Client: The target is an archaeal GTP-dependent dephospho-CoA kinase: MKDLKVTKELRPLLKKPFGKVFKGEGTEPAESIKENLKGEKVIVVGDVTLKNILAVGIKPSLAIIDLKTKREITQEPAFNEKTINAKNPSGMITEELWDKIHEGMEAPGSLIVVDGEEDLAVLPCILEADWDSIVLYGQPNEGIVMVRVTEEKKFDAGTIIKMIMDQDKWKPKTEEK

The starting minibinder is: MEELIEKIKNAKTFKELKKVLMELIEEIMEFDYSNPEDYEEKVRPYKAVMKLIKKRREELKAEAQ

Folding the sequences together gives this model.
Amino acid sequence: MKDLKVTKELRPLLKKPFGKVFKGEGTEPAESIKENLKGEKVIVVGDVTLKNILAVGIKPSLAIIDLKTKREITQEPAFNEKTINAKNPSGMITEELWDKIHEGMEAPGSLIVVDGEEDLAVLPCILEADWDSIVLYGQPNEGIVMVRVTEEKKFDAGTIIKMIMDQDKWKPKTEEK
Amino acid sequence: MEELIEKIKNAKTFKELKKVLMELIEEIMEFDYSNPEDYEEKVRPYKAVMKLIKKRREELKAEAQ
Repeated sequence: MKDLKVTKELRPLLKKPFGKVFKGEGTEPAESIKENLKGEKVIVVGDVTLKNILAVGIKPSLAIIDLKTKREITQEPAFNEKTINAKNPSGMITEELWDKIHEGMEAPGSLIVVDGEEDLAVLPCILEADWDSIVLYGQPNEGIVMVRVTEEKKFDAGTIIKMIMDQDKWKPKTEEK
Repeated sequence: MEELIEKIKNAKTFKELKKVLMELIEEIMEFDYSNPEDYEEKVRPYKAVMKLIKKRREELKAEAQ
């Protein structure tokens, strides 16, 4: 699979939250999420989200953060047994990042440190995760989004990935009538 | 479509069933998106097939317990 670049026409598809948004200040969203967990695997994307869930005792099986954040929270997480590095330039989902997410899904306790931007990793995380896993990521100015990985969510994520893969073919047809 | 339904019924592992879901997504991706109203009608039967995938997943989950 080659590197994927998200165009401006497809960016609105990524603004809609993929799951329930838990709102609140400080640790409130993470506390509410913890009450909704029944022992599922938890995958977290984003440093602020990771910090908040760790503060309430949620232990992720996989976390994905950017390189700039690593200096401030390394050695603190009890969950981290393996660190994986990946390059992912802004606006992209690289083959390297996707392969490392696959690797991390098979090695619980992994931390992926992204040189670049990590927020688009939510899509491969949904596709790669076991059914009924929980993917957590931050929604700017709104809170934490909780995605229970179901066939419907994998379908949604896969459709977006396929649109990105075929974007030149889709853009003229979907915008014209 | 009948092939997808047969594969769902015969799937014995979560991995096999996940592969069928990806095949379903690929079939939908061959549809022409230029007419949104027509697209919604074409996708409706595939949403019904996705419910069969969900039912099969629950069966496999129960068997694993």

Consultant: All structures and binding outcomes here are computed, not measured.

Client: Should M29R, I53E and R57A together be avoided? Binder M29 rests on target K162, I53 grazes E151, and R57 lies against W131 and forms salt bridges with D132 and E151.

Consultant: Yes, predicted binding drops, and no reliable pose emerges. Losing the salt bridges or placing like charges together could hurt, but no single substitution can be blamed.

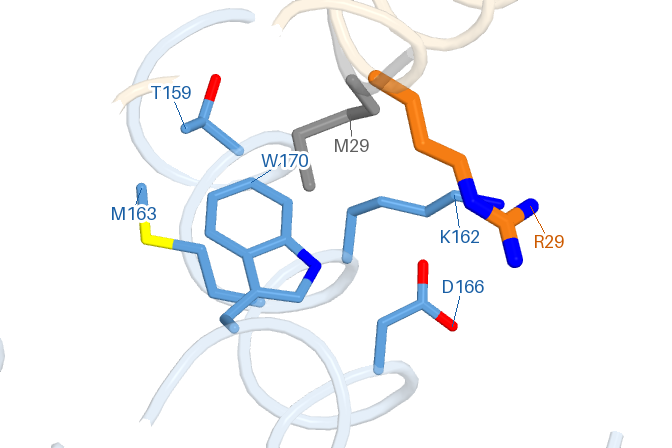
M29R overlaid on the earlier pose near target K162 and M163, with the old side chain gray, the new one orange and target residues blue. The close-ups each come from a single predicted structure, whose polar contacts are dashed; a bond that most other predictions lack is treated as absent in the text.

Client: Does binding survive K54H intact? Binder K54 leans on target E151.

Consultant: No, it is predicted to weaken, with no dependable pose. A shorter, mostly neutral histidine probably suits this acidic patch less well.

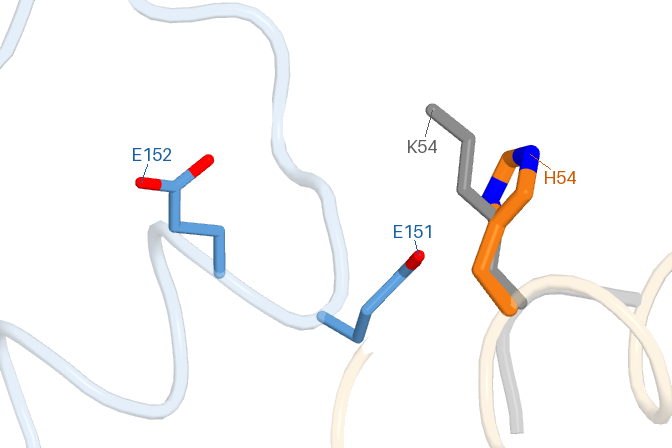
K54H beside target E151 and E152.

Client: Binder I28 touches target F155. Does I28V make the binder less effective?

Consultant: No, it is predicted to be about equally effective. Valine still reaches F155, so the extra carbon seems dispensable. The starting design remains the reference.

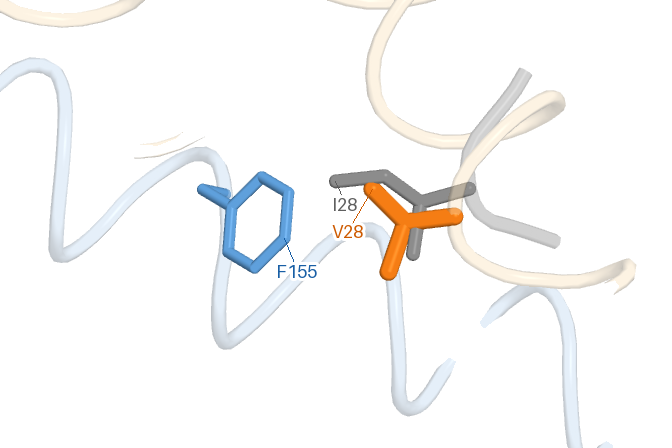
I28V beside target F155.

Client: Do I28L, P36M and Y46F make a better binder? Of the old residues, only I28 has a steady contact, with target F155.

Consultant: Yes, a far better one in the predictions, and this mutant becomes the reference. L28 meets target F155, G158 and T159, and its backbone hydrogen-bonds to K162. Binder M36 reaches M163, and F46 settles against F155. Broader nonpolar packing may explain the gain, though the three share the credit.

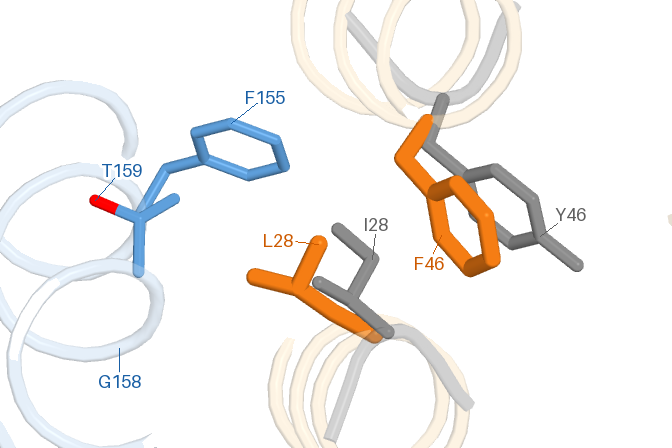
I28L and Y46F near target F155, G158 and T159, with the old binder overlaid on the new pose.

Client: Binder M29 now sits against target I161 and M165, with a backbone hydrogen bond to K162. Would you expect M29W to destabilise the complex?

Consultant: Yes, it is likely much less stable. W29 touches only K162, the pose shifts, and binder L17 and L21 leave target W131. The rigid ring is probably too bulky here.

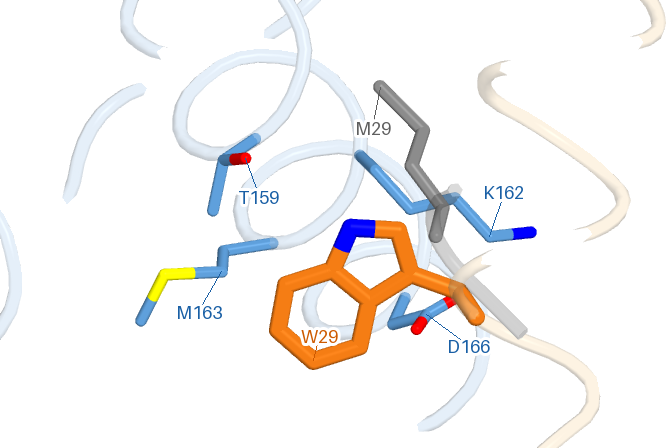
M29W near target T159, K162, M163 and D166, with the old binder overlaid on the new pose.

Client: Binder I53 touches target W131. If the reference acquires I53S, which way does binding move?

Consultant: Upward, most likely, and I53S is carried forward. Serine only brushes target E151, but binder F14 gains a backbone hydrogen bond to W131, while K54 and R57 gain packing on E152 and E151 respectively. A smaller residue may let its neighbours settle.

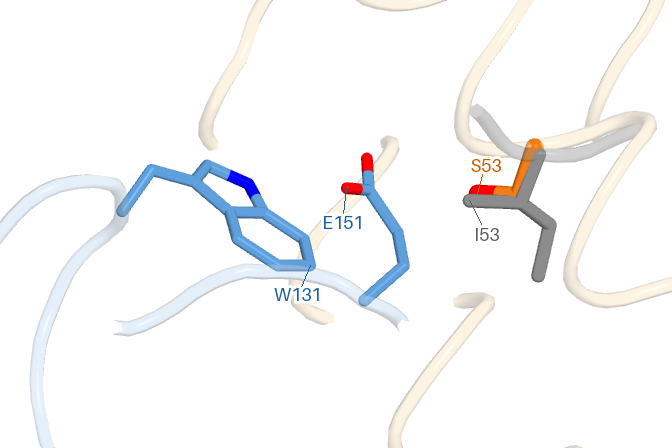
I53S near target W131 and E151.

Client: Should R57H be avoided? Binder R57 lies against target W131 and E151, forming salt bridges with D132 and E151.

Consultant: Not necessarily; it is predicted to be neutral, and the reference keeps arginine. Histidine retains the packing and hydrogen-bonds to E151, suggesting that the salt bridges are replaceable.

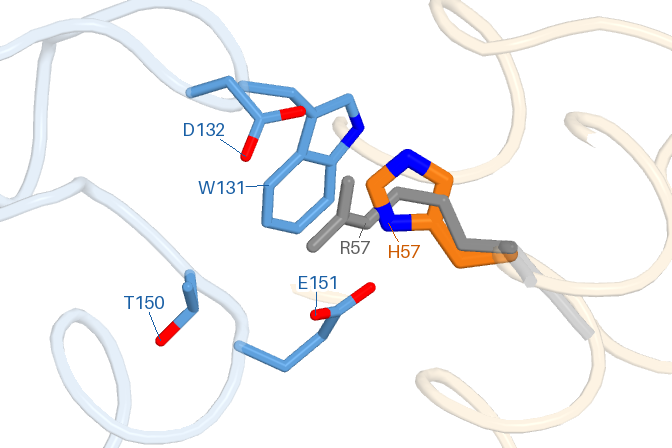
R57H among target W131, D132, T150 and E151.

Client: Does binding survive Y33I, F46I and K54G intact? Binder Y33 touches target K162, D166 and W170, F46 meets F155, and K54 touches E151 and pairs with E152.

Consultant: No, predicted binding falls steeply, leaving no credible pose. Two aromatic rings and a salt bridge go at once, so their costs cannot be separated.

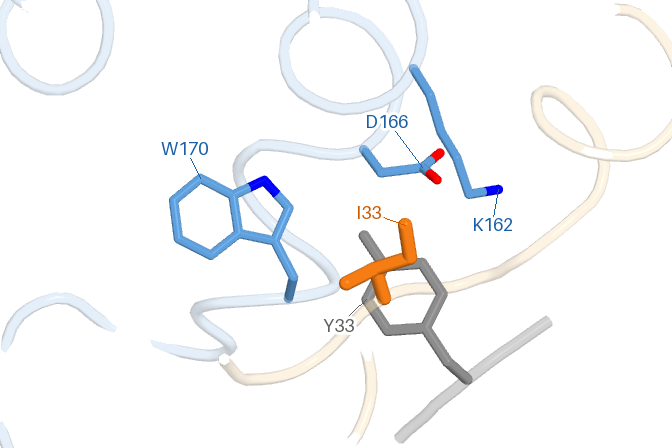
Y33I overlaid on the earlier pose near target K162, D166 and W170.

Client: Binder I25 nestles against target L127 and K154. Does I25R make the binder less effective?

Consultant: Yes, far less in the predictions, with no reliable pose. Arginine probably fits poorly between a leucine and another positive charge.

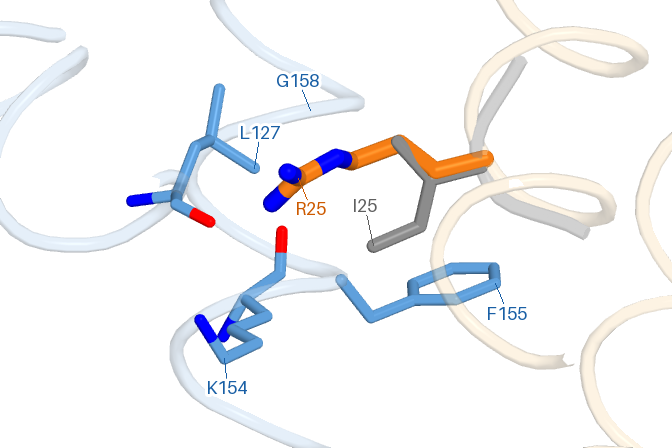
I25R overlaid on the earlier pose near target L127, K154 and F155.

Client: Does F46Y, undoing an earlier substitution, make a better binder? Binder F46 rests on target F155.

Consultant: No, a much worse one is predicted, and no convincing pose appears. The hydroxyl may be hard to accommodate in this nonpolar contact, which suggests that F46 contributed to the earlier gain.

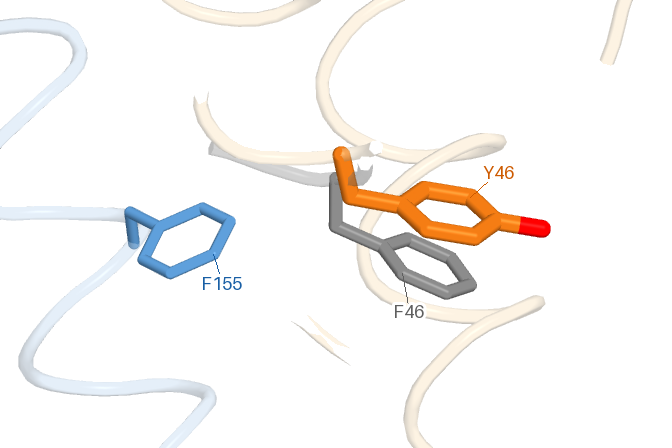
F46Y overlaid on the earlier pose beside target F155.

Client: Binder K18 hydrogen-bonds to the backbone of target E128, forms a salt bridge with D130 and lies against W131. Would you expect K18S to destabilise the complex?

Consultant: Yes, severely, and the modelled pose becomes uncertain. Serine presumably lacks the reach and charge to engage this acidic loop.

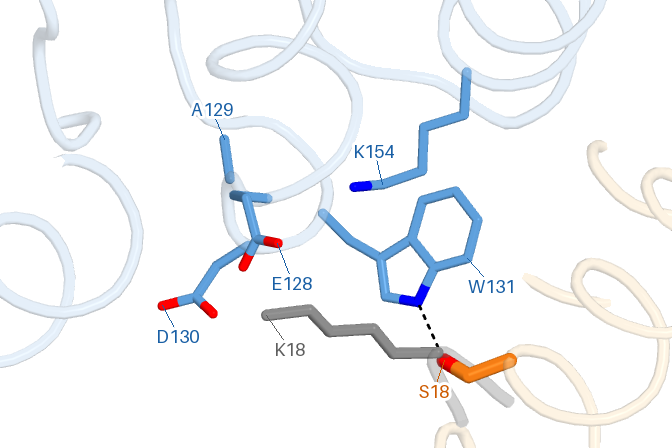
K18S near target E128, D130 and W131.

Client: If the reference acquires M29I, F46Y and R57H, which way does binding move? Binder M29 touches target G158, I161 and K162, F46 meets F155, and R57 engages W131, D132 and E151.

Consultant: Sharply downward, most likely. I29 contacts I161 and M165 and keeps the backbone bond to K162, but Y46 loses F155 and H57 retains only W131. F46Y could account for this, given its result alone; the effect of M29I is unresolved.

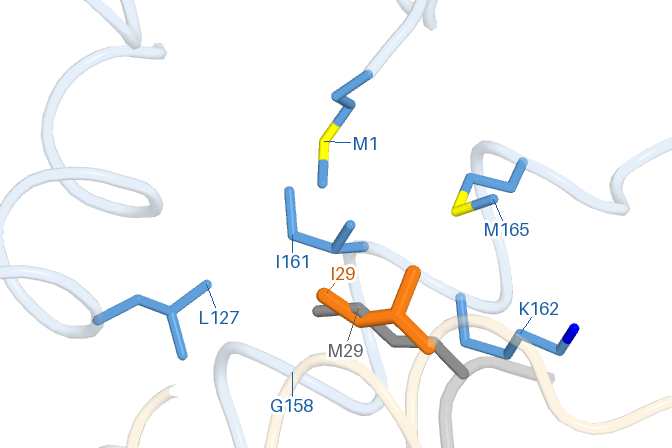
M29I near target I161, K162 and M165.

Client: Should L28Q be avoided? Binder L28 sits on target F155, with a backbone hydrogen bond to K162.

Consultant: Yes, predicted binding drops heavily. Glutamine still touches F155 and hydrogen-bonds to T159, but the bond to K162 disappears. A polar amide seems a poor exchange for nonpolar packing.

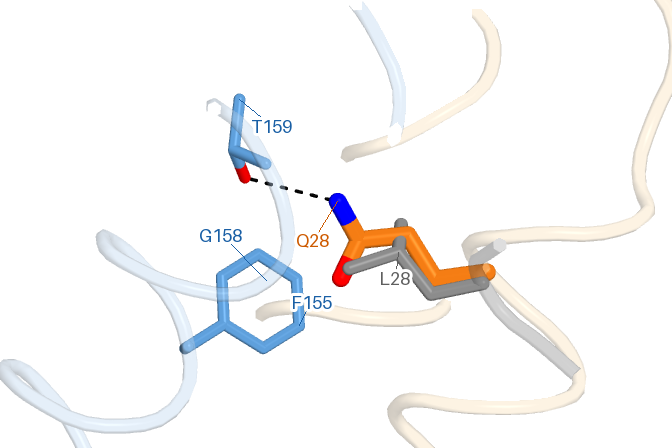
L28Q beside target F155, G158 and T159.

Client: Binder Y33 lies against target K162, D166 and W170. Does binding survive Y33E intact?

Consultant: No, it is predicted to weaken greatly. The binder adopts a different pose, where E33 has no lasting contact. Losing the ring and bringing a negative charge near D166 may both matter.

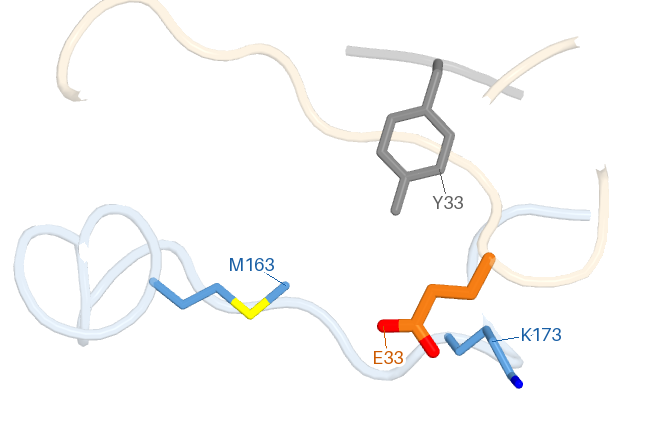
Y33E with target M163 and K173, the old binder overlaid on the new pose.

Client: Does L17K make the binder less effective? Binder L17 only skims target W131.

Consultant: Yes, far less by prediction, with no trustworthy pose. So light a contact does not explain this; leucine may instead support the binder's own fold.

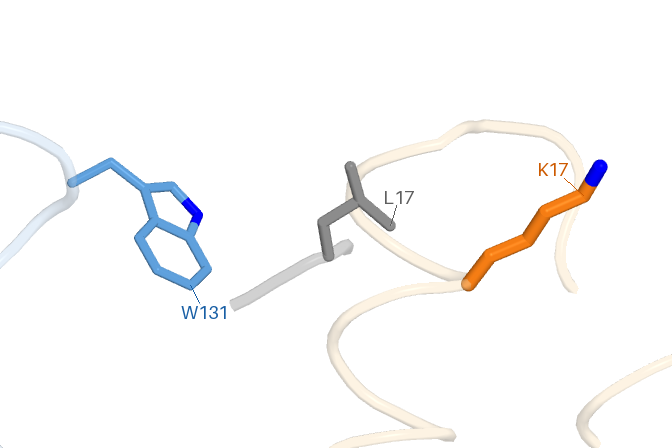
L17K overlaid on the earlier pose near target W131.

Client: Binder L21 touches target W131, E151 and K154. Does L21M make a better binder?

Consultant: Yes, the predictions say so, and it becomes the reference. M21 keeps W131 and E151 but loses K154, while binder M22 gains L127 and M29 trades G158 for M165. Methionine's flexibility may let the helix seat better.

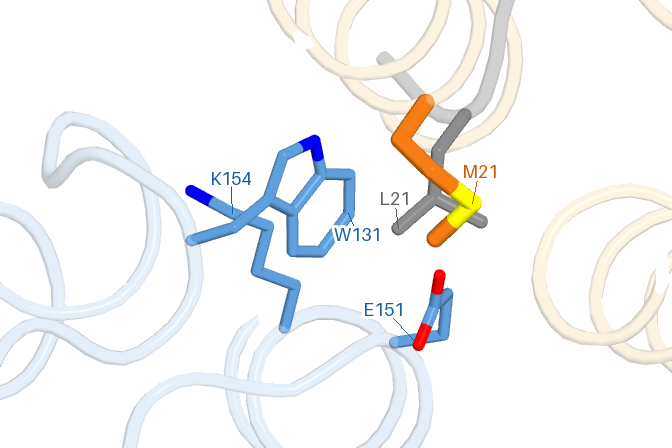
L21M near target W131, E151 and K154.

Client: Which design is best overall?

Consultant: The one carrying L21M, I28L, P36M, Y46F and I53S, predicted to bind far better than the start: MEELIEKIKNAKTFKELKKVMMELIEELMEFDYSNMEDYEEKVRPFKAVMKLSKKRREELKAEAQ

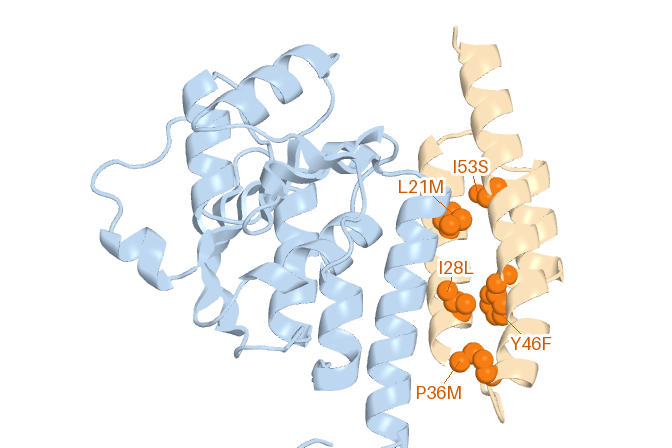
The final complex, with the target pale blue, the binder pale orange and side chains differing from the start as orange spheres.

Client: What does this target want from a binder?

Consultant: The predictions favor a nonpolar centre: binder L28 and F46 on target F155, I25 on L127, M21 on W131, and M29 on I161 and M165. Around it, they favor lysines at binder positions 18 and 54, facing target D130 and E151/E152, and an aromatic Y33 by K162 and D166. Binder position 53 does better with serine than isoleucine, and 57 accepts arginine or histidine.

They disfavor positive charge at binder positions 17 and 25, glutamine at 28, tryptophan at 29, glutamate at 33, a hydroxyl on the ring at 46, and shortening either lysine.